Mutating an antibody against a DUF1904 domain-containing protein

The antibody Fv studied here covers a mostly helical surface, with adjoining loops, on a DUF1904 domain-containing protein from Gammaproteobacteria.

Target sequence: MPHIRCRGMQRELVAAISETLVEQLAELTQAPAAHFTIEYIPAEFIATRFGGQAYPFIELFWFDRGQEMQDKAAQLITSVVKATAGNDVDVAIVVQPLARTGYYDNGQHY

Starting antibody: VH: QVQLVQSGAEVKKPGASVKVSCKAFGYTSTLSAMHWVRQAPGQGLEWVGWILTDFDVTRYAQKFQGRVTMTRDTSISTAYMELSRLRSDDTAVYYCARVPLSSRERDESWGQGTMVTVSS VL: DIQMTQSPSSVSASVGDRVTIACQASQYVDGRLNWYQQRPGKAPQLLIYAADKLQSGVPSRFSGSGSGTDFTLTINSLQPEDFATYYCQQGYGMIYTFGGGTKLEIK

Here is the predicted structure of the unmutated complex.
Amino acid sequence: MPHIRCRGMQRELVAAISETLVEQLAELTQAPAAHFTIEYIPAEFIATRFGGQAYPFIELFWFDRGQEMQDKAAQLITSVVKATAGNDVDVAIVVQPLARTGYYDNGQHY
Amino acid sequence: QVQLVQSGAEVKKPGASVKVSCKAFGYTSTLSAMHWVRQAPGQGLEWVGWILTDFDVTRYAQKFQGRVTMTRDTSISTAYMELSRLRSDDTAVYYCARVPLSSRERDESWGQGTMVTVSS
Amino acid sequence: DIQMTQSPSSVSASVGDRVTIACQASQYVDGRLNWYQQRPGKAPQLLIYAADKLQSGVPSRFSGSGSGTDFTLTINSLQPEDFATYYCQQGYGMIYTFGGGTKLEIK
């Protein structure tokens, strides 16, 4: 189920980190790697705190695993993105924890 | 301030392996990567690779791919670099360096270096 | 991996001189170019990051410039402590590469 949506990054950078993020998040969460989806979302940033310049803005949708696991996942994603895009790049991550009954796979919720 | 202490000098024969350790002292919550850089006697700096300090994510220079393995043990704040199938031209001082992944903290910490000598 | 070509390999200069060191990348590096100073027997120290930004505690006589593939370190009014070896370094795409170094010697 975990879905990761990446905005404000070059398509090539998202592709370059995708295997690493899936492997590491699957190990961290003890979830099958096949359940992970990473999307590249092209977006034009109109106004930002960086004078309109885009920045990595990443959404993580997953079943709620508590604050401690959420912190670790956010730190992992941040580390990989900064190591790829540059230490000076500010990374924003929004975690959207879902109830299992709120996610439908082919018409069936978990 | 983070301080890095590396393991002692090693003398190896061609074909052997060496594993150098780098232990960190000092607290910080800042995300970082541990880099390994070597310097042959009288020569310039050569990047070997890095490992994230909190996760098993690595990247290696192409010339070392297949011969180097970087690992970490977070319980003792120690990073390791293992270089296999040693040759005489692997003789160098090997440095570890902690590089923060932060726009606000740029203080790099470097270890004292570990001399690895490969000779028949 | 990106190759970094640094020139000159050595330079002799006097205290008070201005010295310029060049660094050329084999491909675009997006301004993530660092300069390091290494004194004999010591670990390297970061001087310049992001091509033109001074690391904390580095004297203003050091400056960096350039973008894309061509970068320059300039030292104005050399001091005795500036005689060392200087390296450029790039980290684009998570891969570090150092230049071959420039040894700055007292004339």
């Amino acid at each position: 189920m975990p879905h990761i949506r990446c905005r404000g990054m070059q398509r090539e950078l998202v592709a370059a980190i995708s295997e690493t993020l899936v492997e590491q998040l699957a190990e961290l969460t003890q979830a099958p790697a096949a359940h992970f989806t990473i999307e590249y979302i092209p977006a034009e940033f109109i106004a930002t705190r960086f004078g309109g310049q885009a920045y990595p803005f990443i959404e993580l949708f997953w079943f709620d695993r508590g604050q401690e696991m959420q912190d670790k996942a956010a730190q992992l994603i941040t580390s990989v993105v900064k190591a790829t895009a540059g230490n000076d790049v500010d990374v924003a991550i929004v975690v959207q924890p879902l109830a299992r009954t709120g996610y439908y796979d082919n018409g069936q919720h978990y | 301030q983070v301080q890095l202490v590396q393991s002692g000098a090693e003398v190896k024969k061609p074909g052997a392996s060496v594993k150098v350790s780098c232990k960190a002292f000092g607290y910080t919550s800042t995300l970082s990567a541990m880099h390994w850089v070597r310097q042959a006697p009288g020569q310039g700096l050569e990047w070997v690779g890095w490992i994230l300090t909190d996760f098993d994510v690595t990247r290696y220079a192409q010339k070392f791919q297949g011969r180097v393995t970087m690992t970490r043990d977070t319980s003792i704040s120690t990073a390791y670099m293992e270089l296999s199938r040693l040759r005489s031209d692997d003789t160098a001082v090997y440095y570890c360096a902690r590089v923060p992944l932060s726009s606000r903290e740029r203080d790099e910490s470097w270890g004292q270096g570990t001399m690895v000598t490969v000779s028949s | 991996d990106i190759q970094m070509t640094q020139s000159p390999s050595s330079v002799s200069a006097s205290v008070g001189d201005r010295v310029t060191i060049a660094c050329q990348a084999s491909q675009y590096v997006d301004g993530r170019l660092n300069w390091y100073q290494q004194r004999p027997g010591k670990a390297p120290q970061l001087l310049i990051y992001a091509a033109d930004k001074l690391q904390s505690g580095v004297p203003s006589r050091f400056s960096g410039s350039g973008s894309g593939t061509d970068f320059t370190l300039t030292i104005n009014s050399l001091q005795p402590e500036d005689f060392a070896t200087y390296y450029c370094q790039q980290g684009y795409g998570m891969i570090y590469t150092f230049g071959g170094g420039t040894k700055l010697e007292i004339k």

All structures and binding effects here are computed, so experiments might show something different. Residues are numbered sequentially along each chain, not by an antibody scheme. Each variant is compared with the baseline, the best design so far.

Heavy-chain Leu31 rests on target Gln75 and Thr78, and heavy-chain Val57 on target Thr20 and Gln24. Light-chain Tyr49 grazes target Asp88, and light-chain Met94 lies against target Thr84. What is the expected effect of mutating heavy-chain leucine 31 to asparagine and valine 57 to threonine, with light-chain tyrosine 49 to arginine and methionine 94 to tyrosine?

Prediction: Little effect on binding is expected, and the baseline stays. Asn31 and Thr57 hydrogen-bond to target Ser79 and Gln24 respectively, Arg49 forms a salt bridge with target Asp88, and Tyr94 spreads over target Ala16, Ile17, Thr20 and Thr84. Contacts lost by heavy-chain Asp56 and Ser103 may offset these gains.

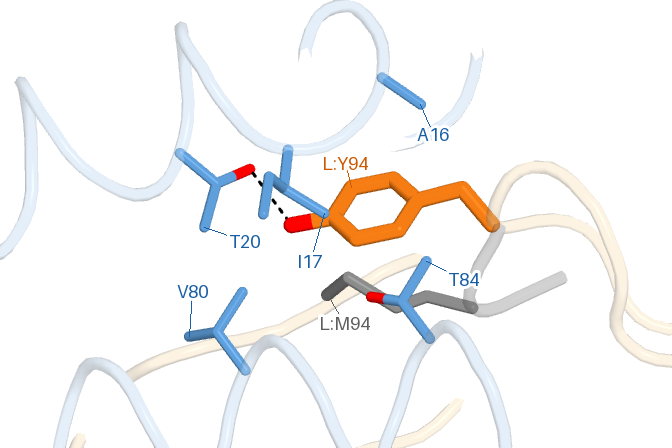
Light-chain methionine 94 (gray) to tyrosine (orange), with target Ala16, Ile17, Thr20 and Thr84 (blue). Each close-up shows one of several predicted models, with close polar atoms joined by dashes; the text goes by what most predictions agree on, which may be fewer bonds.

Which way does affinity move with heavy-chain valine 57 to threonine alone, at the CDR-H2 contact with target Thr20 and Gln24?

Prediction: Modelled affinity stays about where it is, so the mutation is not kept. Threonine hydrogen-bonds to target Gln24 but no longer rests on Thr20, and heavy-chain Asp56 loses its backbone bond to that glutamine. The trade appears even.

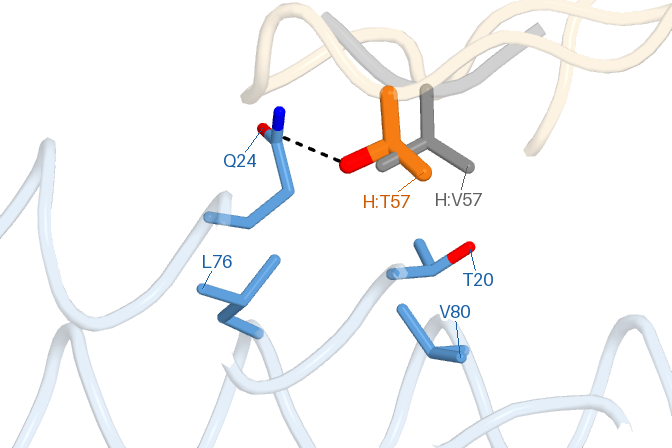
Heavy-chain valine 57 to threonine, with target Thr20 and Gln24.

Heavy-chain Ser102 brushes target Asn87, while light-chain Arg32 lies against target Ala85 and hydrogen-bonds to its backbone. Is affinity expected to increase with heavy-chain valine 57 to threonine and serine 102 to leucine, plus light-chain arginine 32 to tryptophan and methionine 94 to leucine?

Prediction: No, a large decrease is expected, and the baseline stands. The antibody cannot be placed reliably, so its new contacts are unknown. Thr57 is tolerated alone, which points to the other mutations or to the combination.

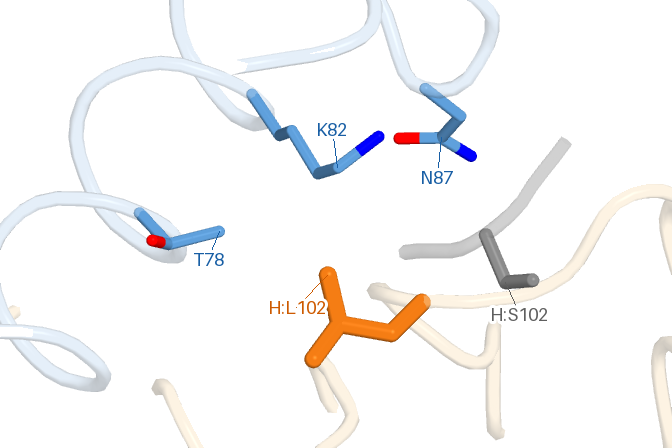
Heavy-chain serine 102 to leucine, with target Thr78, Lys82 and Asn87.

Heavy-chain Val99, in CDR-H3, only just reaches target Asn87. Is valine 99 to glycine likely to improve, impair or maintain binding?

Prediction: It greatly impairs predicted binding and is dropped. No dependable complex emerges, and the faint original contact does not explain why. Valine may support a loop shape that flexible glycine cannot hold.

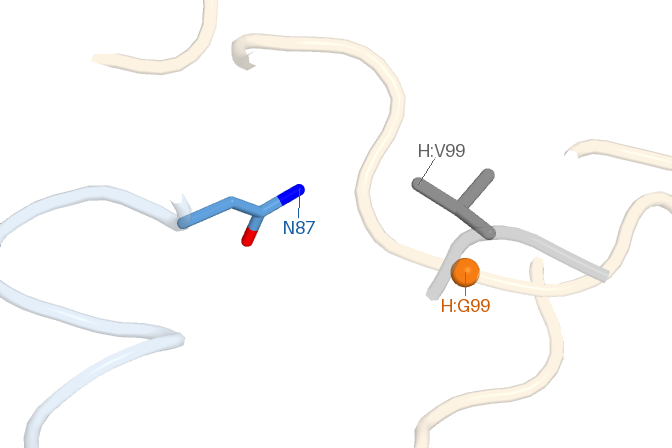
Heavy-chain valine 99 to glycine, with target Asn87.

Further along CDR-H3, Ser103 sits against target Asp88 and hydrogen-bonds to target Asp90. What does heavy-chain serine 103 to glycine do to affinity?

Prediction: It raises computed affinity, and this variant becomes the baseline. Glycine merely grazes target Lys82, but heavy-chain Arg106 now meets target Asp88 and light-chain Asp30 hydrogen-bonds to target Gln10. A freer backbone may let the antibody settle more favorably.

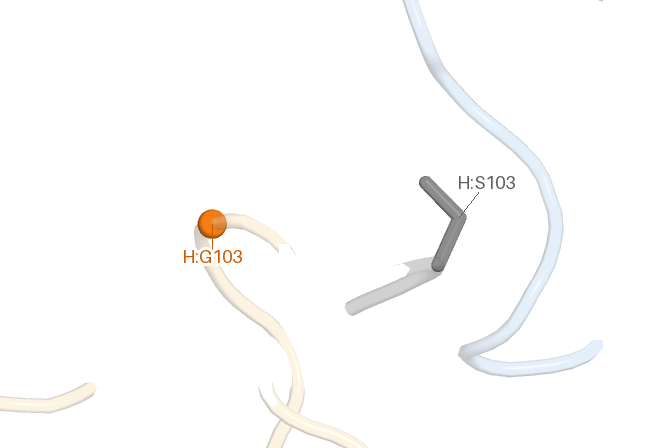
Heavy-chain serine 103 to glycine, with no target residue near enough to draw.

Heavy-chain Phe55, in CDR-H2, lies against target Gln75 and Leu76. In the model, does phenylalanine 55 to glutamine tighten or loosen the complex?

Prediction: It loosens the modelled complex greatly, leaving no reliable placement, and is not kept. A flexible polar amide probably cannot replace the aromatic ring on this helix.

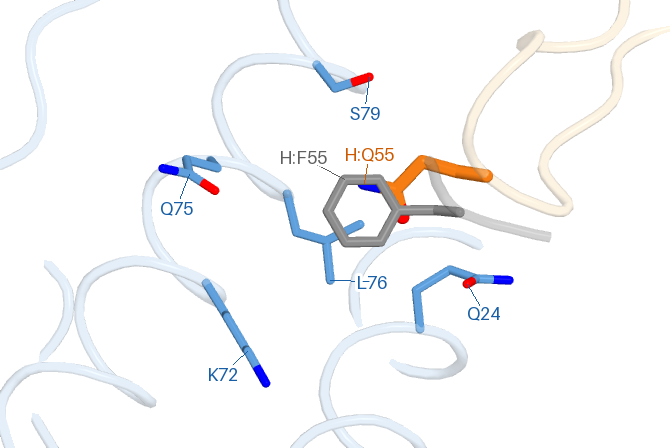
Heavy-chain phenylalanine 55 to glutamine, with target Gln75, Leu76 and Ser79.

Heavy-chain Asp56 bonds through its backbone to target Gln24, and heavy-chain Val99 now rests on target Asn87. Light-chain Asp30 bonds to target Gln10, while light-chain Arg32 bonds to the backbone of target Thr84 and Ala85 and covers Ala85 and Gly86. What is the expected effect of heavy-chain aspartate 56 to tyrosine and valine 99 to serine, with light-chain aspartate 30 to serine and arginine 32 to serine?

Prediction: Binding is expected to diminish sharply, so the baseline holds. Tyr56 keeps the backbone bond, but the serines make little or no contact. They probably leave the target loop poorly covered, though their separate effects are unclear.

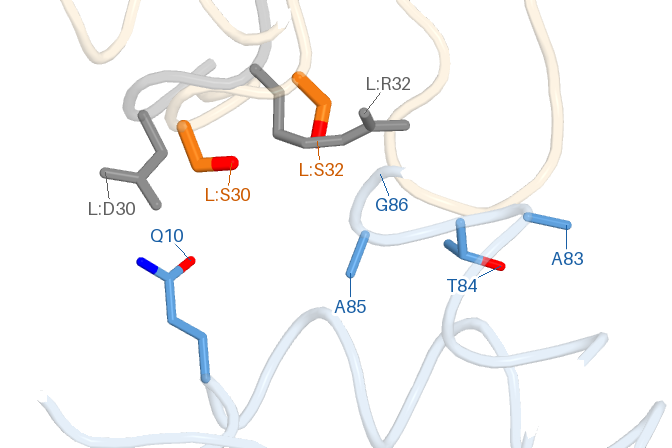
Light-chain arginine 32 and aspartate 30 to serine, with target Gln10, Thr84, Ala85 and Gly86.

Which way does affinity move with light-chain arginine 32 to histidine, where CDR-L1 meets target Thr84, Ala85 and Gly86?

Prediction: Computed affinity moves downward, and arginine stays. Histidine keeps the contacts with target Ala85 but not those with Thr84 or Gly86, and light-chain Asp30 loses its bond to target Gln10. The ring seems to cover less of this helix end.

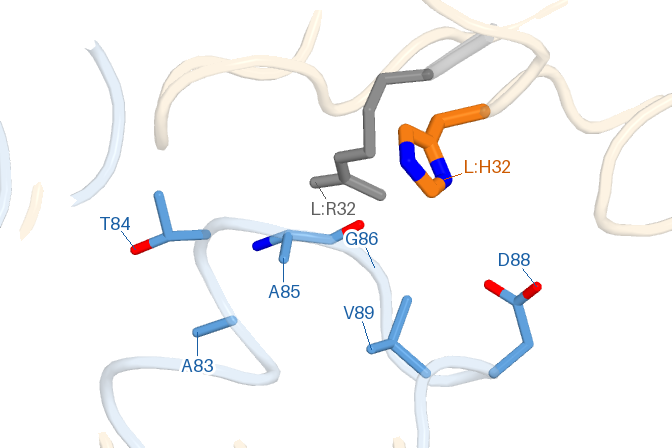
Light-chain arginine 32 to histidine, with target Thr84, Ala85 and Gly86.

Light-chain Gly93, in CDR-L3, skims target Leu13 and Thr84. Is glycine 93 to tyrosine expected to increase affinity?

Prediction: No, little change is expected, and the baseline remains. The new ring rests on target Glu12, but light-chain Tyr92 loses its packing against target Leu13, so one contact may simply replace another.

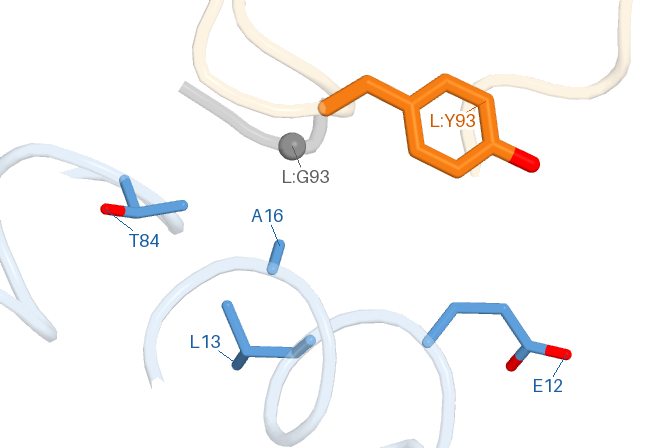
Light-chain glycine 93 to tyrosine, with target Glu12, Leu13, Ala16 and Thr84.

Is light-chain arginine 32 to serine alone, at the contact with target Thr84, Ala85 and Gly86, likely to improve, impair or maintain binding?

Prediction: It severely impairs predicted binding and is discarded. Serine still hydrogen-bonds to the backbone of target Ala85 but covers neither Ala85 nor Gly86, and light-chain Asp30 again loses its bond to target Gln10. Together with the milder histidine result, this suggests that packing here matters.

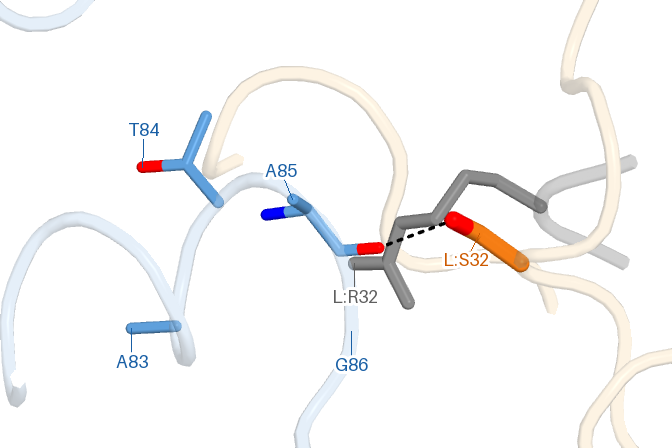
Light-chain arginine 32 to serine, with target Ala83, Thr84, Ala85 and Gly86.

Heavy-chain Ala33 and Met34, in CDR-H1, make no lasting target contact. Light-chain Asp30 bonds to target Gln10, and light-chain Arg32 spans target Thr84 to Gly86. What happens to affinity with heavy-chain alanine 33 to methionine and methionine 34 to isoleucine, plus light-chain aspartate 30 to asparagine and arginine 32 to asparagine?

Prediction: Modelled affinity rises, and all four mutations enter the baseline. Met33 reaches target Ala83, Ile34 stays out of contact, and Asn30 brushes target Gln10. Asn32 covers target Ala85 and Gly86 without arginine's hydrogen bonds. Light-chain Lys53 also gains a salt bridge to target Asp88, and light-chain Met94 meets target Thr20. Added packing with the loop still covered may explain the gain, but no single mutation can be credited.

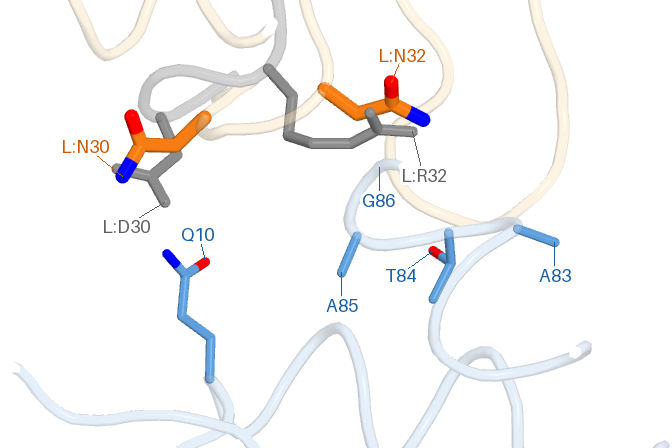
Light-chain arginine 32 and aspartate 30 to asparagine, with target Gln10, Ala85 and Gly86.

Heavy-chain Asp56 bonds to target Gln24, heavy-chain Leu101 lies on target Ser79 and Lys82, and heavy-chain Arg106 meets target Asp88. Light-chain Tyr92 bonds to target Gln10 and rests on Leu13. Does the complex tighten or loosen with heavy-chain aspartate 56 to glutamine, leucine 101 to histidine and arginine 106 to leucine, plus light-chain tyrosine 92 to methionine?

Prediction: The modelled complex loosens greatly, and the baseline is unchanged. There is no trustworthy structure to inspect. Replacing several contacting side chains at once may remove too much support.

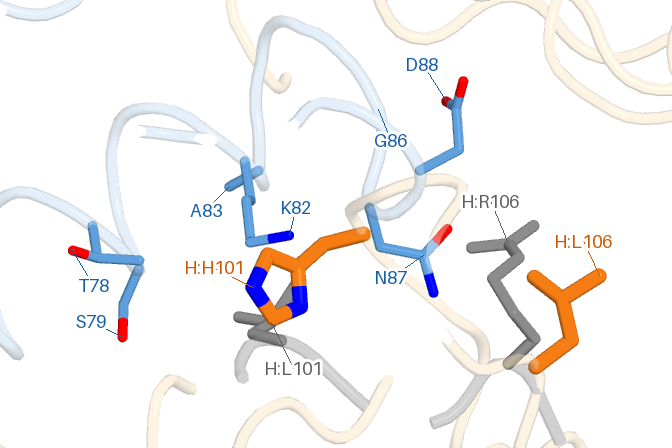
Heavy-chain leucine 101 to histidine and arginine 106 to leucine, with target Ser79, Lys82 and Asp88.

Heavy-chain Leu101 lies on target Ser79 and Lys82. In the light chain, Asn32 covers target Ala85 and Gly86, Gly93 skims target Leu13, Ala16 and Thr84, and Met94 meets target Ile17, Thr20 and Thr84. What is the expected effect of heavy-chain leucine 101 to tyrosine with light-chain asparagine 32 to proline, glycine 93 to methionine and methionine 94 to tyrosine?

Prediction: Binding is expected to fall steeply, and none is kept. The antibody finds no convincing position. Larger side chains may crowd the helices, or proline may distort CDR-L1.

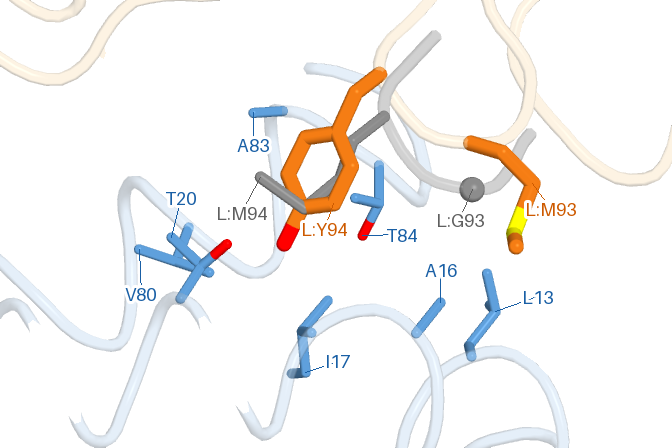
Light-chain methionine 94 to tyrosine and glycine 93 to methionine, with target Leu13, Ile17, Thr20 and Thr84.

In CDR-H2, Asp56 bonds through its backbone to target Gln24 and Arg59 bonds to target Thr20, while Asp54 and Thr58 make no steady contact. Which way does affinity move with heavy-chain aspartate 54 to glutamate, aspartate 56 to proline, threonine 58 to serine and arginine 59 to histidine?

Prediction: Computed affinity moves upward, making this the baseline. Pro56 keeps the backbone bond and also packs against target Gln24, while Glu54, Ser58 and His59 have no lasting target contact. In CDR-H3, Leu101 adds target Ala83, the Gly103 backbone bonds to target Lys82, and Arg104 forms a salt bridge with target Asp90. Proline may steady CDR-H2, but its share is not isolated.

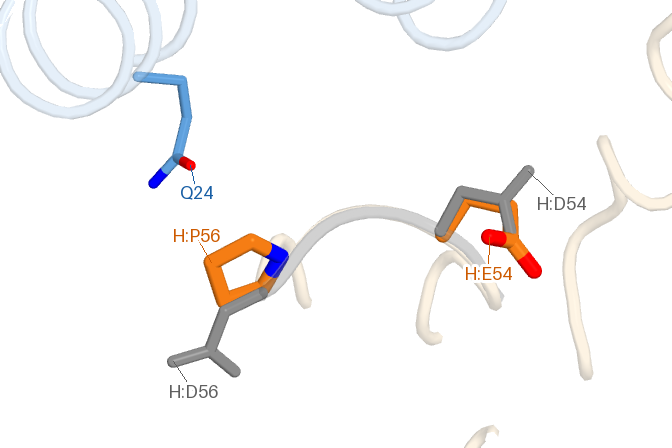
Heavy-chain aspartate 56 to proline and aspartate 54 to glutamate, with target Gln24.

Heavy-chain Leu31, in CDR-H1, rests on target Gln75. Is leucine 31 to methionine expected to increase affinity?

Prediction: No, it is expected to stay about the same, and leucine remains. Methionine also reaches target Thr78, but the cost of ordering a more flexible side chain may cancel that gain.

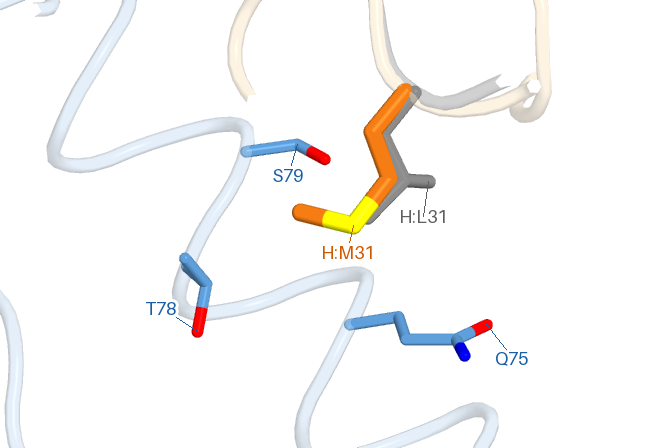
Heavy-chain leucine 31 to methionine, with target Gln75, Thr78 and Ser79.

The best design carries heavy-chain Met33, Ile34, Glu54, Pro56, Ser58, His59 and Gly103, with light-chain Asn30 and Asn32. It is predicted to bind far better than the starting antibody, and its interface is modelled with confidence.

Final antibody: VH: QVQLVQSGAEVKKPGASVKVSCKAFGYTSTLSMIHWVRQAPGQGLEWVGWILTEFPVSHYAQKFQGRVTMTRDTSISTAYMELSRLRSDDTAVYYCARVPLSGRERDESWGQGTMVTVSS VL: DIQMTQSPSSVSASVGDRVTIACQASQYVNGNLNWYQQRPGKAPQLLIYAADKLQSGVPSRFSGSGSGTDFTLTINSLQPEDFATYYCQQGYGMIYTFGGGTKLEIK

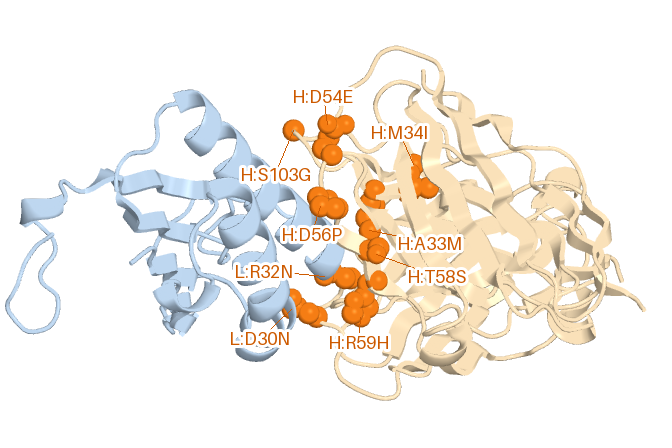
The final complex, with the target pale blue, the antibody pale orange and the mutated side chains as orange spheres.

Against this target, the predictions favor hydrophobic and aromatic side chains along the helix from Gln75 to Ala83, supplied by heavy-chain Leu31, Met33, Trp50, Leu52, Phe55 and Leu101. Heavy-chain Pro56 and Val57 and light-chain Tyr92 and Met94 extend that packing over target Leu13, Ile17, Thr20 and Gln24. At the target loop, they favor a light-chain residue 32 that covers Ala85 and Gly86, as arginine and asparagine do, along with valine at heavy-chain 99 and glycine at heavy-chain 103. Positive side chains, light-chain Lys53 and heavy-chain Arg104, pair with target Asp88 and Asp90.

The predictions disfavor glutamine in place of the ring at heavy-chain 55, a very small residue at heavy-chain 99, and serine or histidine at light-chain 32. They also give little reward for a new contact that displaces an existing one.